Scientist: How does a small protein grip a surface where exposed aromatic rings sit among arginines and acidic side chains, each wanting a different sort of partner? That is the problem posed by our target, an HTH merR-type domain-containing protein from Actinomycetes.

The target sequence is: MTTYRISQLAERSGVPATTLRFYEDAGLLPADRTPSGYRVYGEDAVERLAFISSAKLLGLALEEIRELLDVREEGVCASVRARMLPLAADRIAETDGRIAELRAFSAWCRRIGSGSFAAGHRTARKPCP

The starting design, a 63-residue minibinder, is: PLTVEVYGDVSEKWARNAGEDAAREDPRVVRVVSVRVGDIIETTIYDADGRILETEILDLANA

Predicted complex (target, then binder):
Amino acid sequence: MTTYRISQLAERSGVPATTLRFYEDAGLLPADRTPSGYRVYGEDAVERLAFISSAKLLGLALEEIRELLDVREEGVCASVRARMLPLAADRIAETDGRIAELRAFSAWCRRIGSGSFAAGHRTARKPCP
Amino acid sequence: PLTVEVYGDVSEKWARNAGEDAAREDPRVVRVVSVRVGDIIETTIYDADGRILETEILDLANA
């Protein structure tokens, strides 16, 4: 029965307290209150934040995340998975594209550093921007 | 009592919560000001002399 204050939850989850307050205001992270007005959170809050963080990495908007949290609490995990799988595939493709762009830029930088830029690699078809 | 000022599209409830949290930890806190420019909300906590005690940034695009 571990409970956390907002600063402890922020440290535990890596989410800044200002963001945690925003999540509460937006309906993503309910908080109980002590009689003196301090927010208290249980381990379910830690799990909820982990889900929010994962869904954000998949590119979901906060409103979509709130909807998925409601479905997840109703126990329909297959529905949550079905909505997240295509987003994960899209994120992988996007990331691979960014890696390819960075690799091309790195290769361009190496040609400038070596003085072989004007000589043209077998890939001399790369245009100037 | 805590003075709360919001500028731009900022939830006053959210800003008040930030100021109240700060006031619980530091009795010098008397005023909180949240200003939104685009997707950035800057919240500043002041003492009675108008000195800045704390500044927090919320980036709504990455929240």

Colleague: The binder meets that surface with its first helix, its fourth strand and nearby loops. All the structures and outcomes here are computed, and none is measured. Each mutant is compared with the template, meaning the best design so far.

Scientist: Trp14, in the binder's first helix, lies against target Arg21, Phe22 and Asp25 and hydrogen-bonds to the backbone of Thr18. If I introduce Trp14Phe, does binding go down?

Colleague: No, it is predicted to go up, and this mutant becomes the template. Phenylalanine gives up the hydrogen bond but keeps the other three partners. The smaller ring may simply sit more comfortably among them.

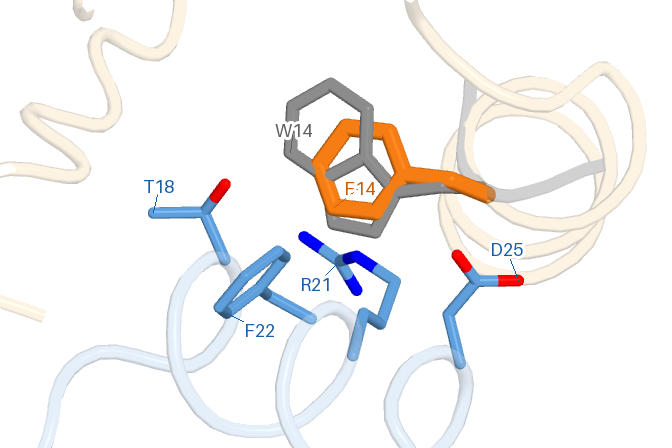
Trp14Phe beside target Thr18, Arg21, Phe22 and Asp25, with the old side chain gray, the new one orange and target residues blue. The close-ups each come from a single predicted structure, whose polar contacts are dashed; the text goes by what most predictions agree on, which may be fewer bonds.

Scientist: Binder Asp21, on the same helix, forms salt bridges with target Arg21 and Arg39. True or false: Asp21Glu changes binding very little.

Colleague: False; predicted binding deteriorates sharply, and the mutant has no reliable docked arrangement. The charge is unchanged, so reach is the likely issue. One more methylene could push the carboxylate past the spot where it meets both arginines.

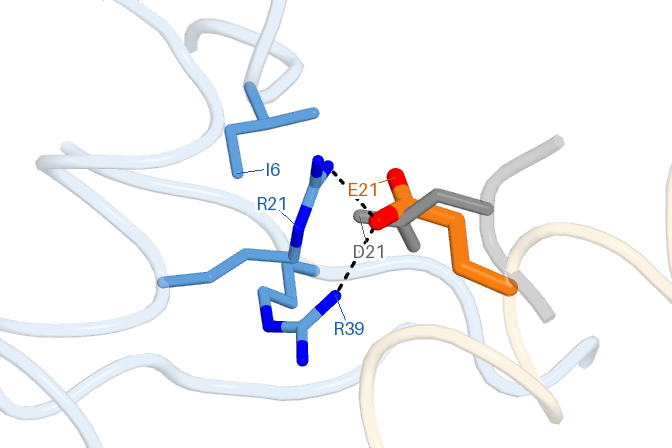
Asp21Glu with target Ile6, Arg21 and Arg39.

Scientist: The binder's new Phe14 rests on target Arg21, Phe22 and Asp25. Does Phe14Asp strengthen its hold?

Colleague: No, modelled binding gets much weaker, with no trustworthy placement of the binder. Aspartate could in principle pair with the arginine, but it probably costs the ring's broad packing and brings negative charge near target Asp25.

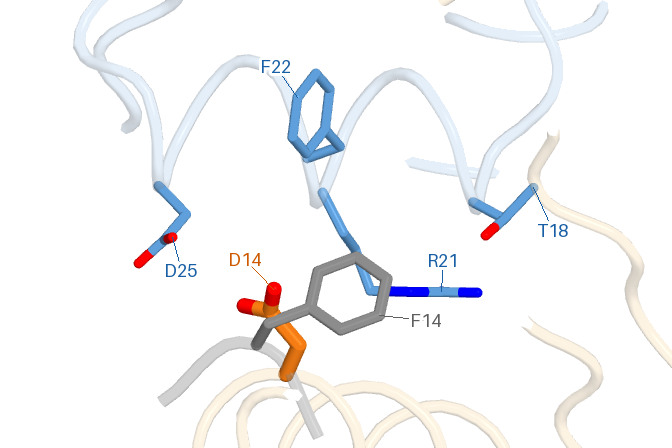
Phe14Asp with target Thr18, Arg21, Phe22 and Asp25.

Scientist: Ala63, the binder's C-terminal residue, touches target Phe22, and its backbone hydrogen-bonds to target Lys56. With Ala63Asp, does binding go down?

Colleague: Yes, the prediction drops steeply, and how the two proteins meet becomes uncertain. A nearby lysine makes an acid look attractive, but that bond comes from the backbone. The side chain presumably has to suit Phe22, which a methyl group does better than a carboxylate.

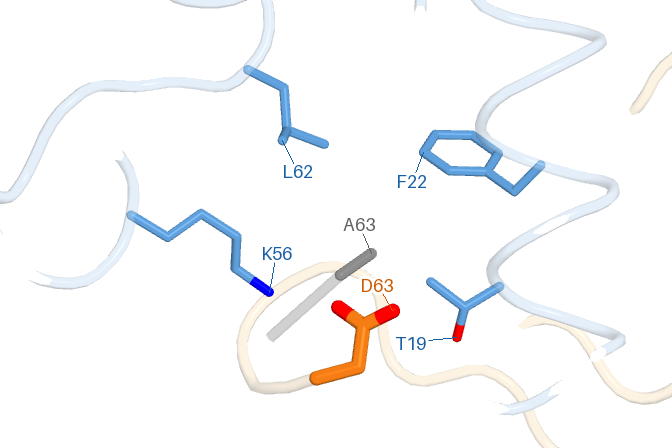
Ala63Asp laid onto the template's pose, with target Thr19, Phe22, Lys56 and Leu62.

Scientist: Leu58, on the binder's fourth strand, nestles against target Thr19 and Phe22. True or false: Leu58Phe makes little difference to binding.

Colleague: False; computed binding is far worse, and no convincing complex emerges. Both residues are hydrophobic, which points to shape. A rigid, flat ring may not fit the space that a branched leucine fills.

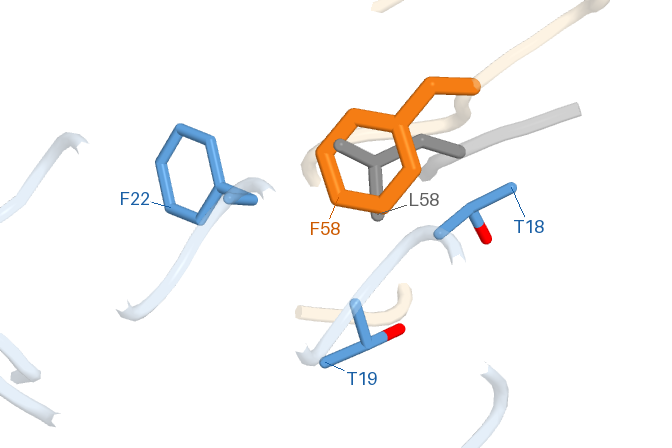
Leu58Phe with target Thr18, Thr19 and Phe22.

Scientist: On that strand, binder Glu56 contacts target Thr18 and makes a salt bridge with target Arg21. Does Glu56Arg tighten the grip?

Colleague: No, binding is expected to be much weaker, and the binder finds no dependable position. The mutation would put a long, positive side chain beside the target's arginine, so repulsion or crowding is a plausible cause.

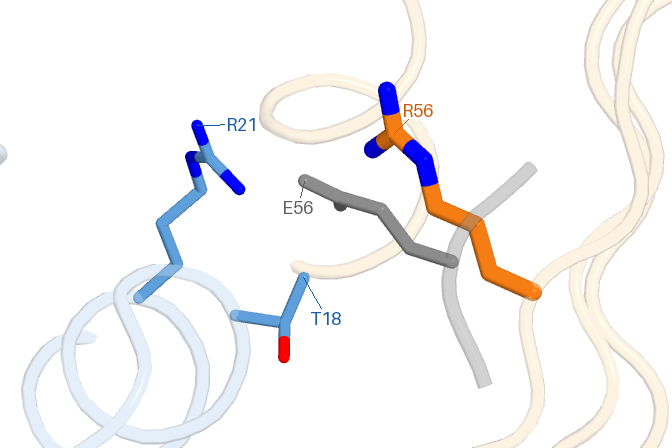
Glu56Arg with target Thr18 and Arg21.

Scientist: Asn62, in the binder's tail, hydrogen-bonds through its backbone to target Lys56. If I make Asn62Trp, does binding drop?

Colleague: Yes, it drops in the prediction. Tryptophan only grazes Lys56, the hydrogen bond disappears, and binder Ala63 loses contact with target Phe22. The bulky ring seems to shift the tail, showing how a side chain can matter even where the backbone makes the contact.

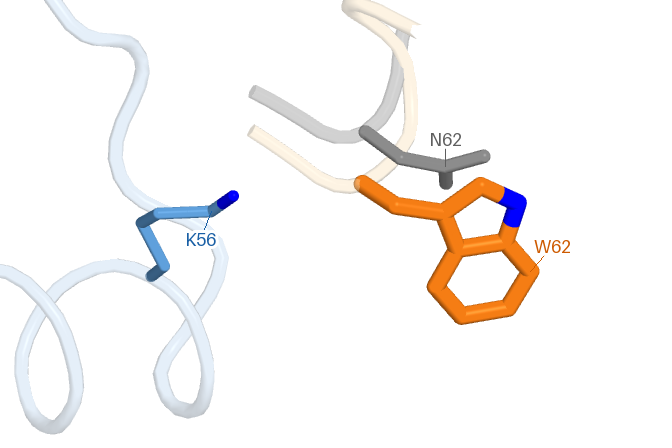
Asn62Trp with target Lys56.

Scientist: Back to binder Phe14, lying against target Arg21, Phe22 and Asp25. True or false: Phe14Glu leaves binding much as it is.

Colleague: False; modelled binding deteriorates badly. The ring's packing is gone, glutamate sits close to the like charge of target Asp25, and binder Ser11 loses its hydrogen bond to that aspartate. As with Phe14Asp, lost packing and repulsion probably act together.

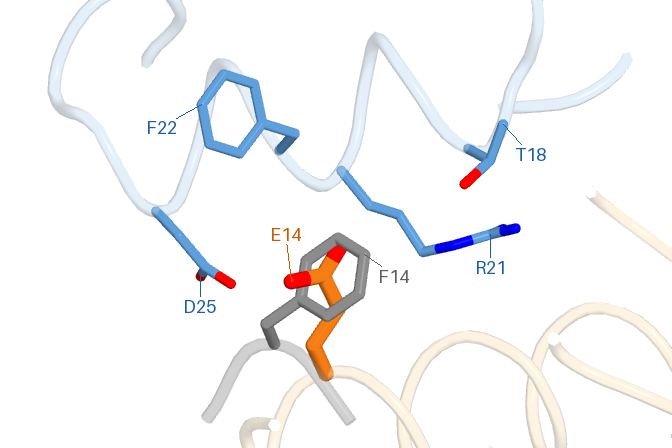
Phe14Glu with target Thr18, Arg21, Phe22 and Asp25.

Scientist: Leu60, in the loop after the binder's fourth strand, leans on target Phe22. Does Leu60Ile strengthen binding?

Colleague: Yes, it strengthens predicted binding, so the template now carries both Trp14Phe and Leu60Ile. Isoleucine touches the same Phe22, and the contacts alone don't explain the gain. Branching closer to the backbone might steady the loop or fit the ring better.

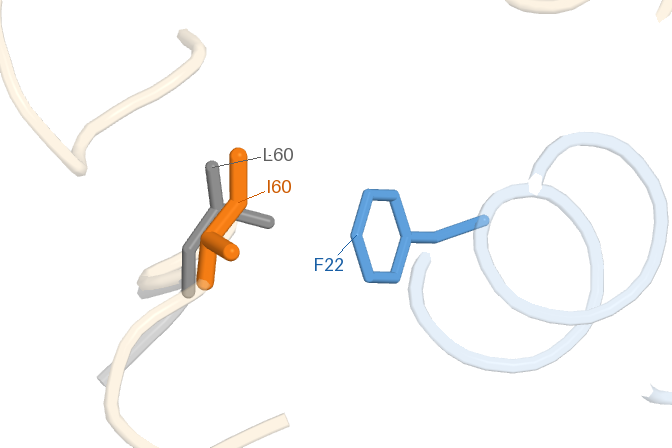
Leu60Ile with target Phe22.

Scientist: In this updated template, binder Phe14 still meets target Arg21, Phe22 and Asp25. If I introduce Phe14Glu here, does binding go down?

Colleague: Yes, the computed drop is again large. Glutamate touches Asp25, setting acid against acid. Binder Ser11 again loses its hydrogen bond, and binder Asp21 stops packing against target Arg21. Whatever Ile60 contributes, it does not appear to offset this mismatch.

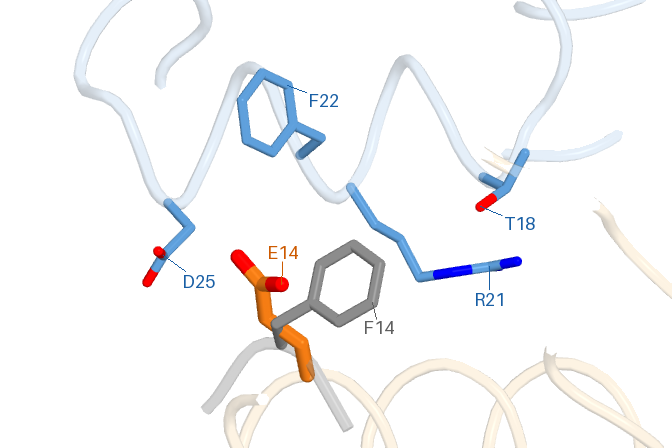
Phe14Glu in the Ile60 template, with target Thr18, Arg21, Phe22 and Asp25.

Scientist: Ala18, in the binder's first helix, sits against target Arg21. True or false: Ala18Asp has little effect on binding.

Colleague: False; binding is predicted to be far poorer, without a credible bound arrangement. An arginine neighbor does not guarantee a salt bridge. There may be room for little more than a methyl group here, and aspartate is also less favorable in a helix than alanine.

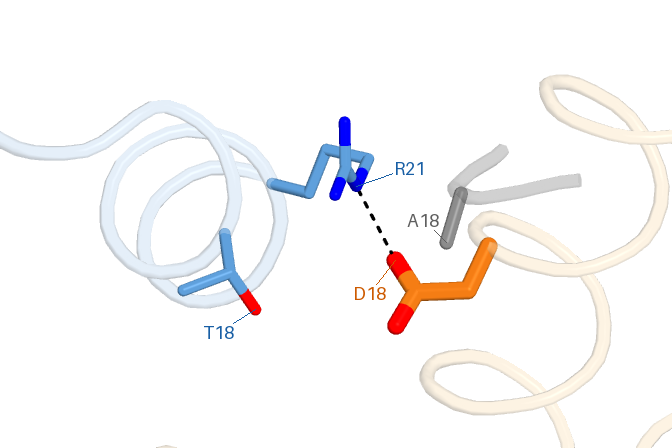
Ala18Asp with target Thr18 and Arg21.

Scientist: Further along that helix, binder Glu20 just brushes target Arg33. Does Glu20Ser give a firmer hold?

Colleague: No, expected binding stays roughly where it is, and the template keeps Glu20. Serine makes no lasting contact with the target, which suggests that the glancing contact with Arg33 contributes little.

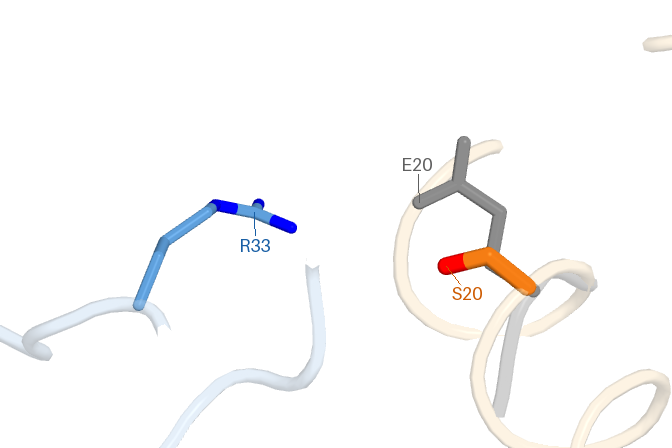
Glu20Ser with target Arg33.

Scientist: Ser11, in the loop before the binder's first helix, hydrogen-bonds to target Asp25. With Ser11Asn, does binding go down?

Colleague: Yes, modelled binding falls. Asparagine keeps the hydrogen bond and also presses against Asp25, but elsewhere binder Leu58 loses a contact with target Thr18. The larger side chain may nudge the binder out of position, so a local gain need not help the whole interface.

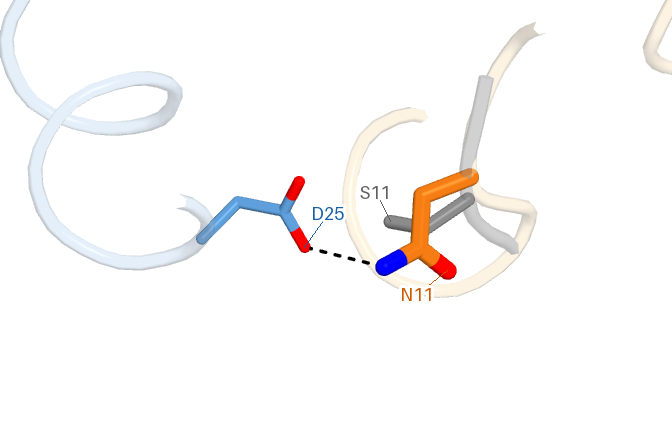
Ser11Asn with target Asp25.

Scientist: Pro1, at the binder's N-terminus, has no persistent contact with the target. True or false: Pro1Glu changes binding very little.

Colleague: True, according to the prediction, and the template is unchanged. Glutamate finds no regular partner either, so this end is probably too far from the interface for the charge to matter.

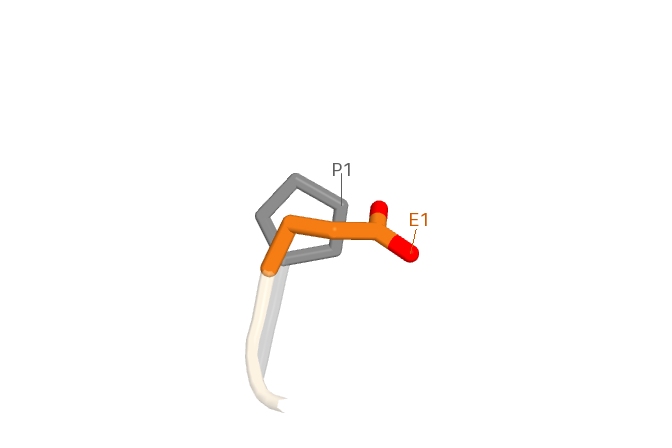
Pro1Glu, with no target residue close enough to be drawn.

Scientist: In the template, Arg24 on the binder's first helix hydrogen-bonds to the backbone of target Ser36 and lies against Gly37 and Tyr38. Does Arg24Glu strengthen binding?

Colleague: Yes, computed binding is stronger, and Arg24Glu joins the template. Glutamate gives up Ser36 and Gly37, stays against Tyr38 and forms a salt bridge with target Arg5. This region is rich in arginine, and in the starting design binder Arg24 lies near target Arg33, so an acid probably suits the local charge better.

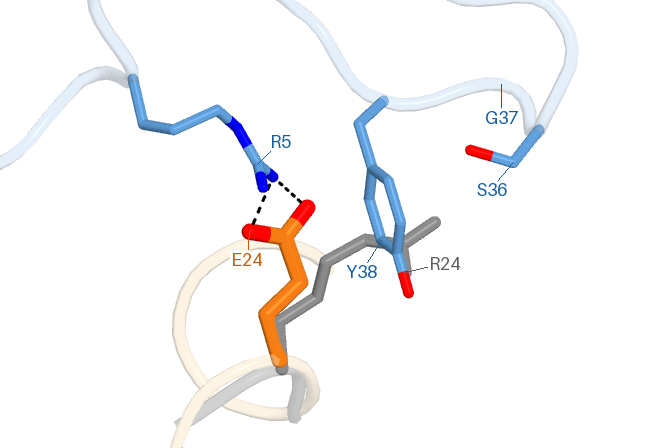
Arg24Glu with target Arg5, Ser36, Gly37 and Tyr38.

Scientist: Binder Glu56 still touches target Thr18 and pairs with target Arg21. If I introduce Glu56Val, does binding go down?

Colleague: No, it holds about steady in the prediction, and the template retains Glu56. Valine keeps the Thr18 contact without the salt bridge. That bridge therefore looks dispensable, at least with valine, which suits a strand. It also suggests that Glu56Arg suffers from what arginine brings more than from what glutamate takes away.

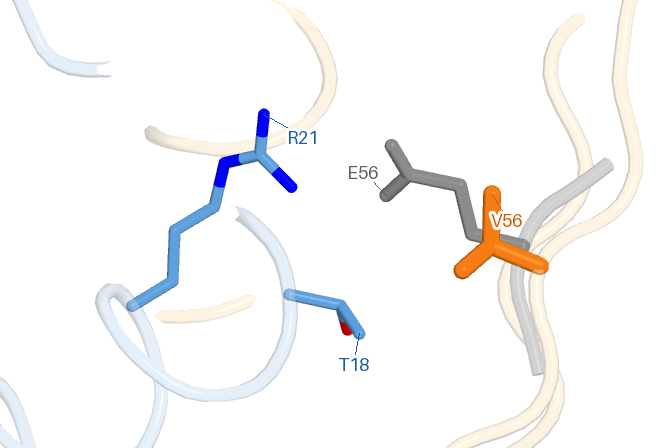
Glu56Val with target Thr18 and Arg21.

Scientist: Binder Glu20 still makes only slight contact with target Arg33. True or false: Glu20Asp hardly alters binding.

Colleague: False; predicted binding deteriorates greatly, and the binder's placement becomes unreliable. The contacts don't account for this, since serine is tolerated here, albeit in an earlier template. Aspartate might disturb the helix or its acidic neighbors, but that is a guess.

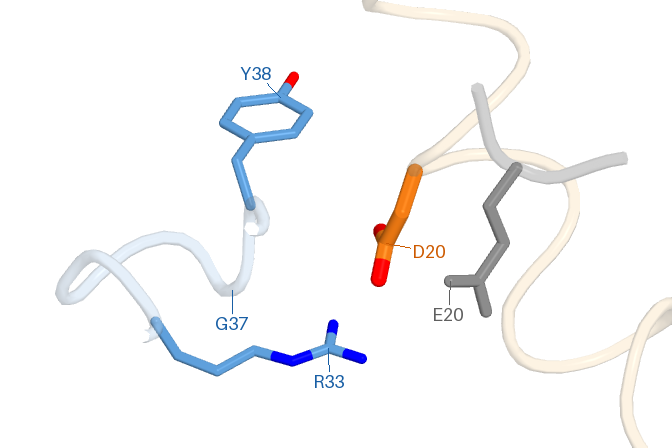
Glu20Asp laid onto the template's pose, with target Arg33, Gly37 and Tyr38.

Scientist: Which design comes out best overall?

Colleague: The one carrying Trp14Phe, Leu60Ile and Arg24Glu. It is predicted to bind far better than the starting design, with a confidently modelled interface.

Its sequence is: PLTVEVYGDVSEKFARNAGEDAAEEDPRVVRVVSVRVGDIIETTIYDADGRILETEILDIANA

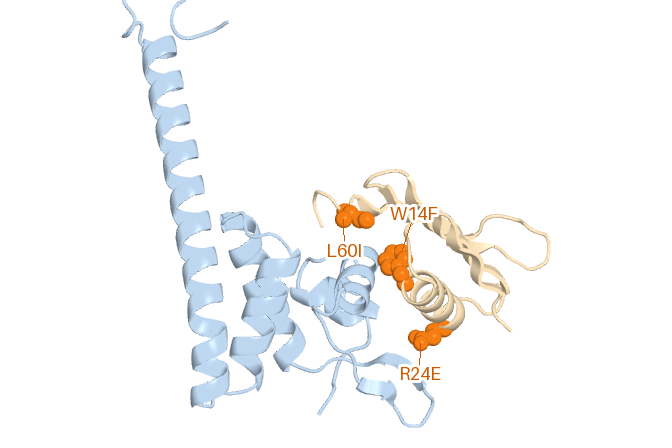
The whole final complex, with the target pale blue, the binder pale orange and the side chains that differ from the start as orange spheres.

Scientist: So what does this target want from a binder?

Colleague: The predictions favor closely fitted nonpolar side chains around target Phe22: phenylalanine at binder position 14, leucine at 58, isoleucine at 60 and alanine at 63. For the target's arginines they favor well-placed acids, with a short aspartate at binder position 21 bridging Arg21 and Arg39, and glutamate at 24 reaching Arg5.

Around these, they favor a small Ala18 against target Arg21, Ser11 bonding to target Asp25, and Asn62 in a tail whose backbone meets target Lys56. Binder position 56 accepts glutamate or valine against target Thr18.

They argue against acids at binder positions 14, 18 and 63, arginine at 56, aspartate at 20, and the larger side chains tried at 11, 21, 58 and 62. Even beside a positive target residue, an acid is favored only where its length and surroundings also fit.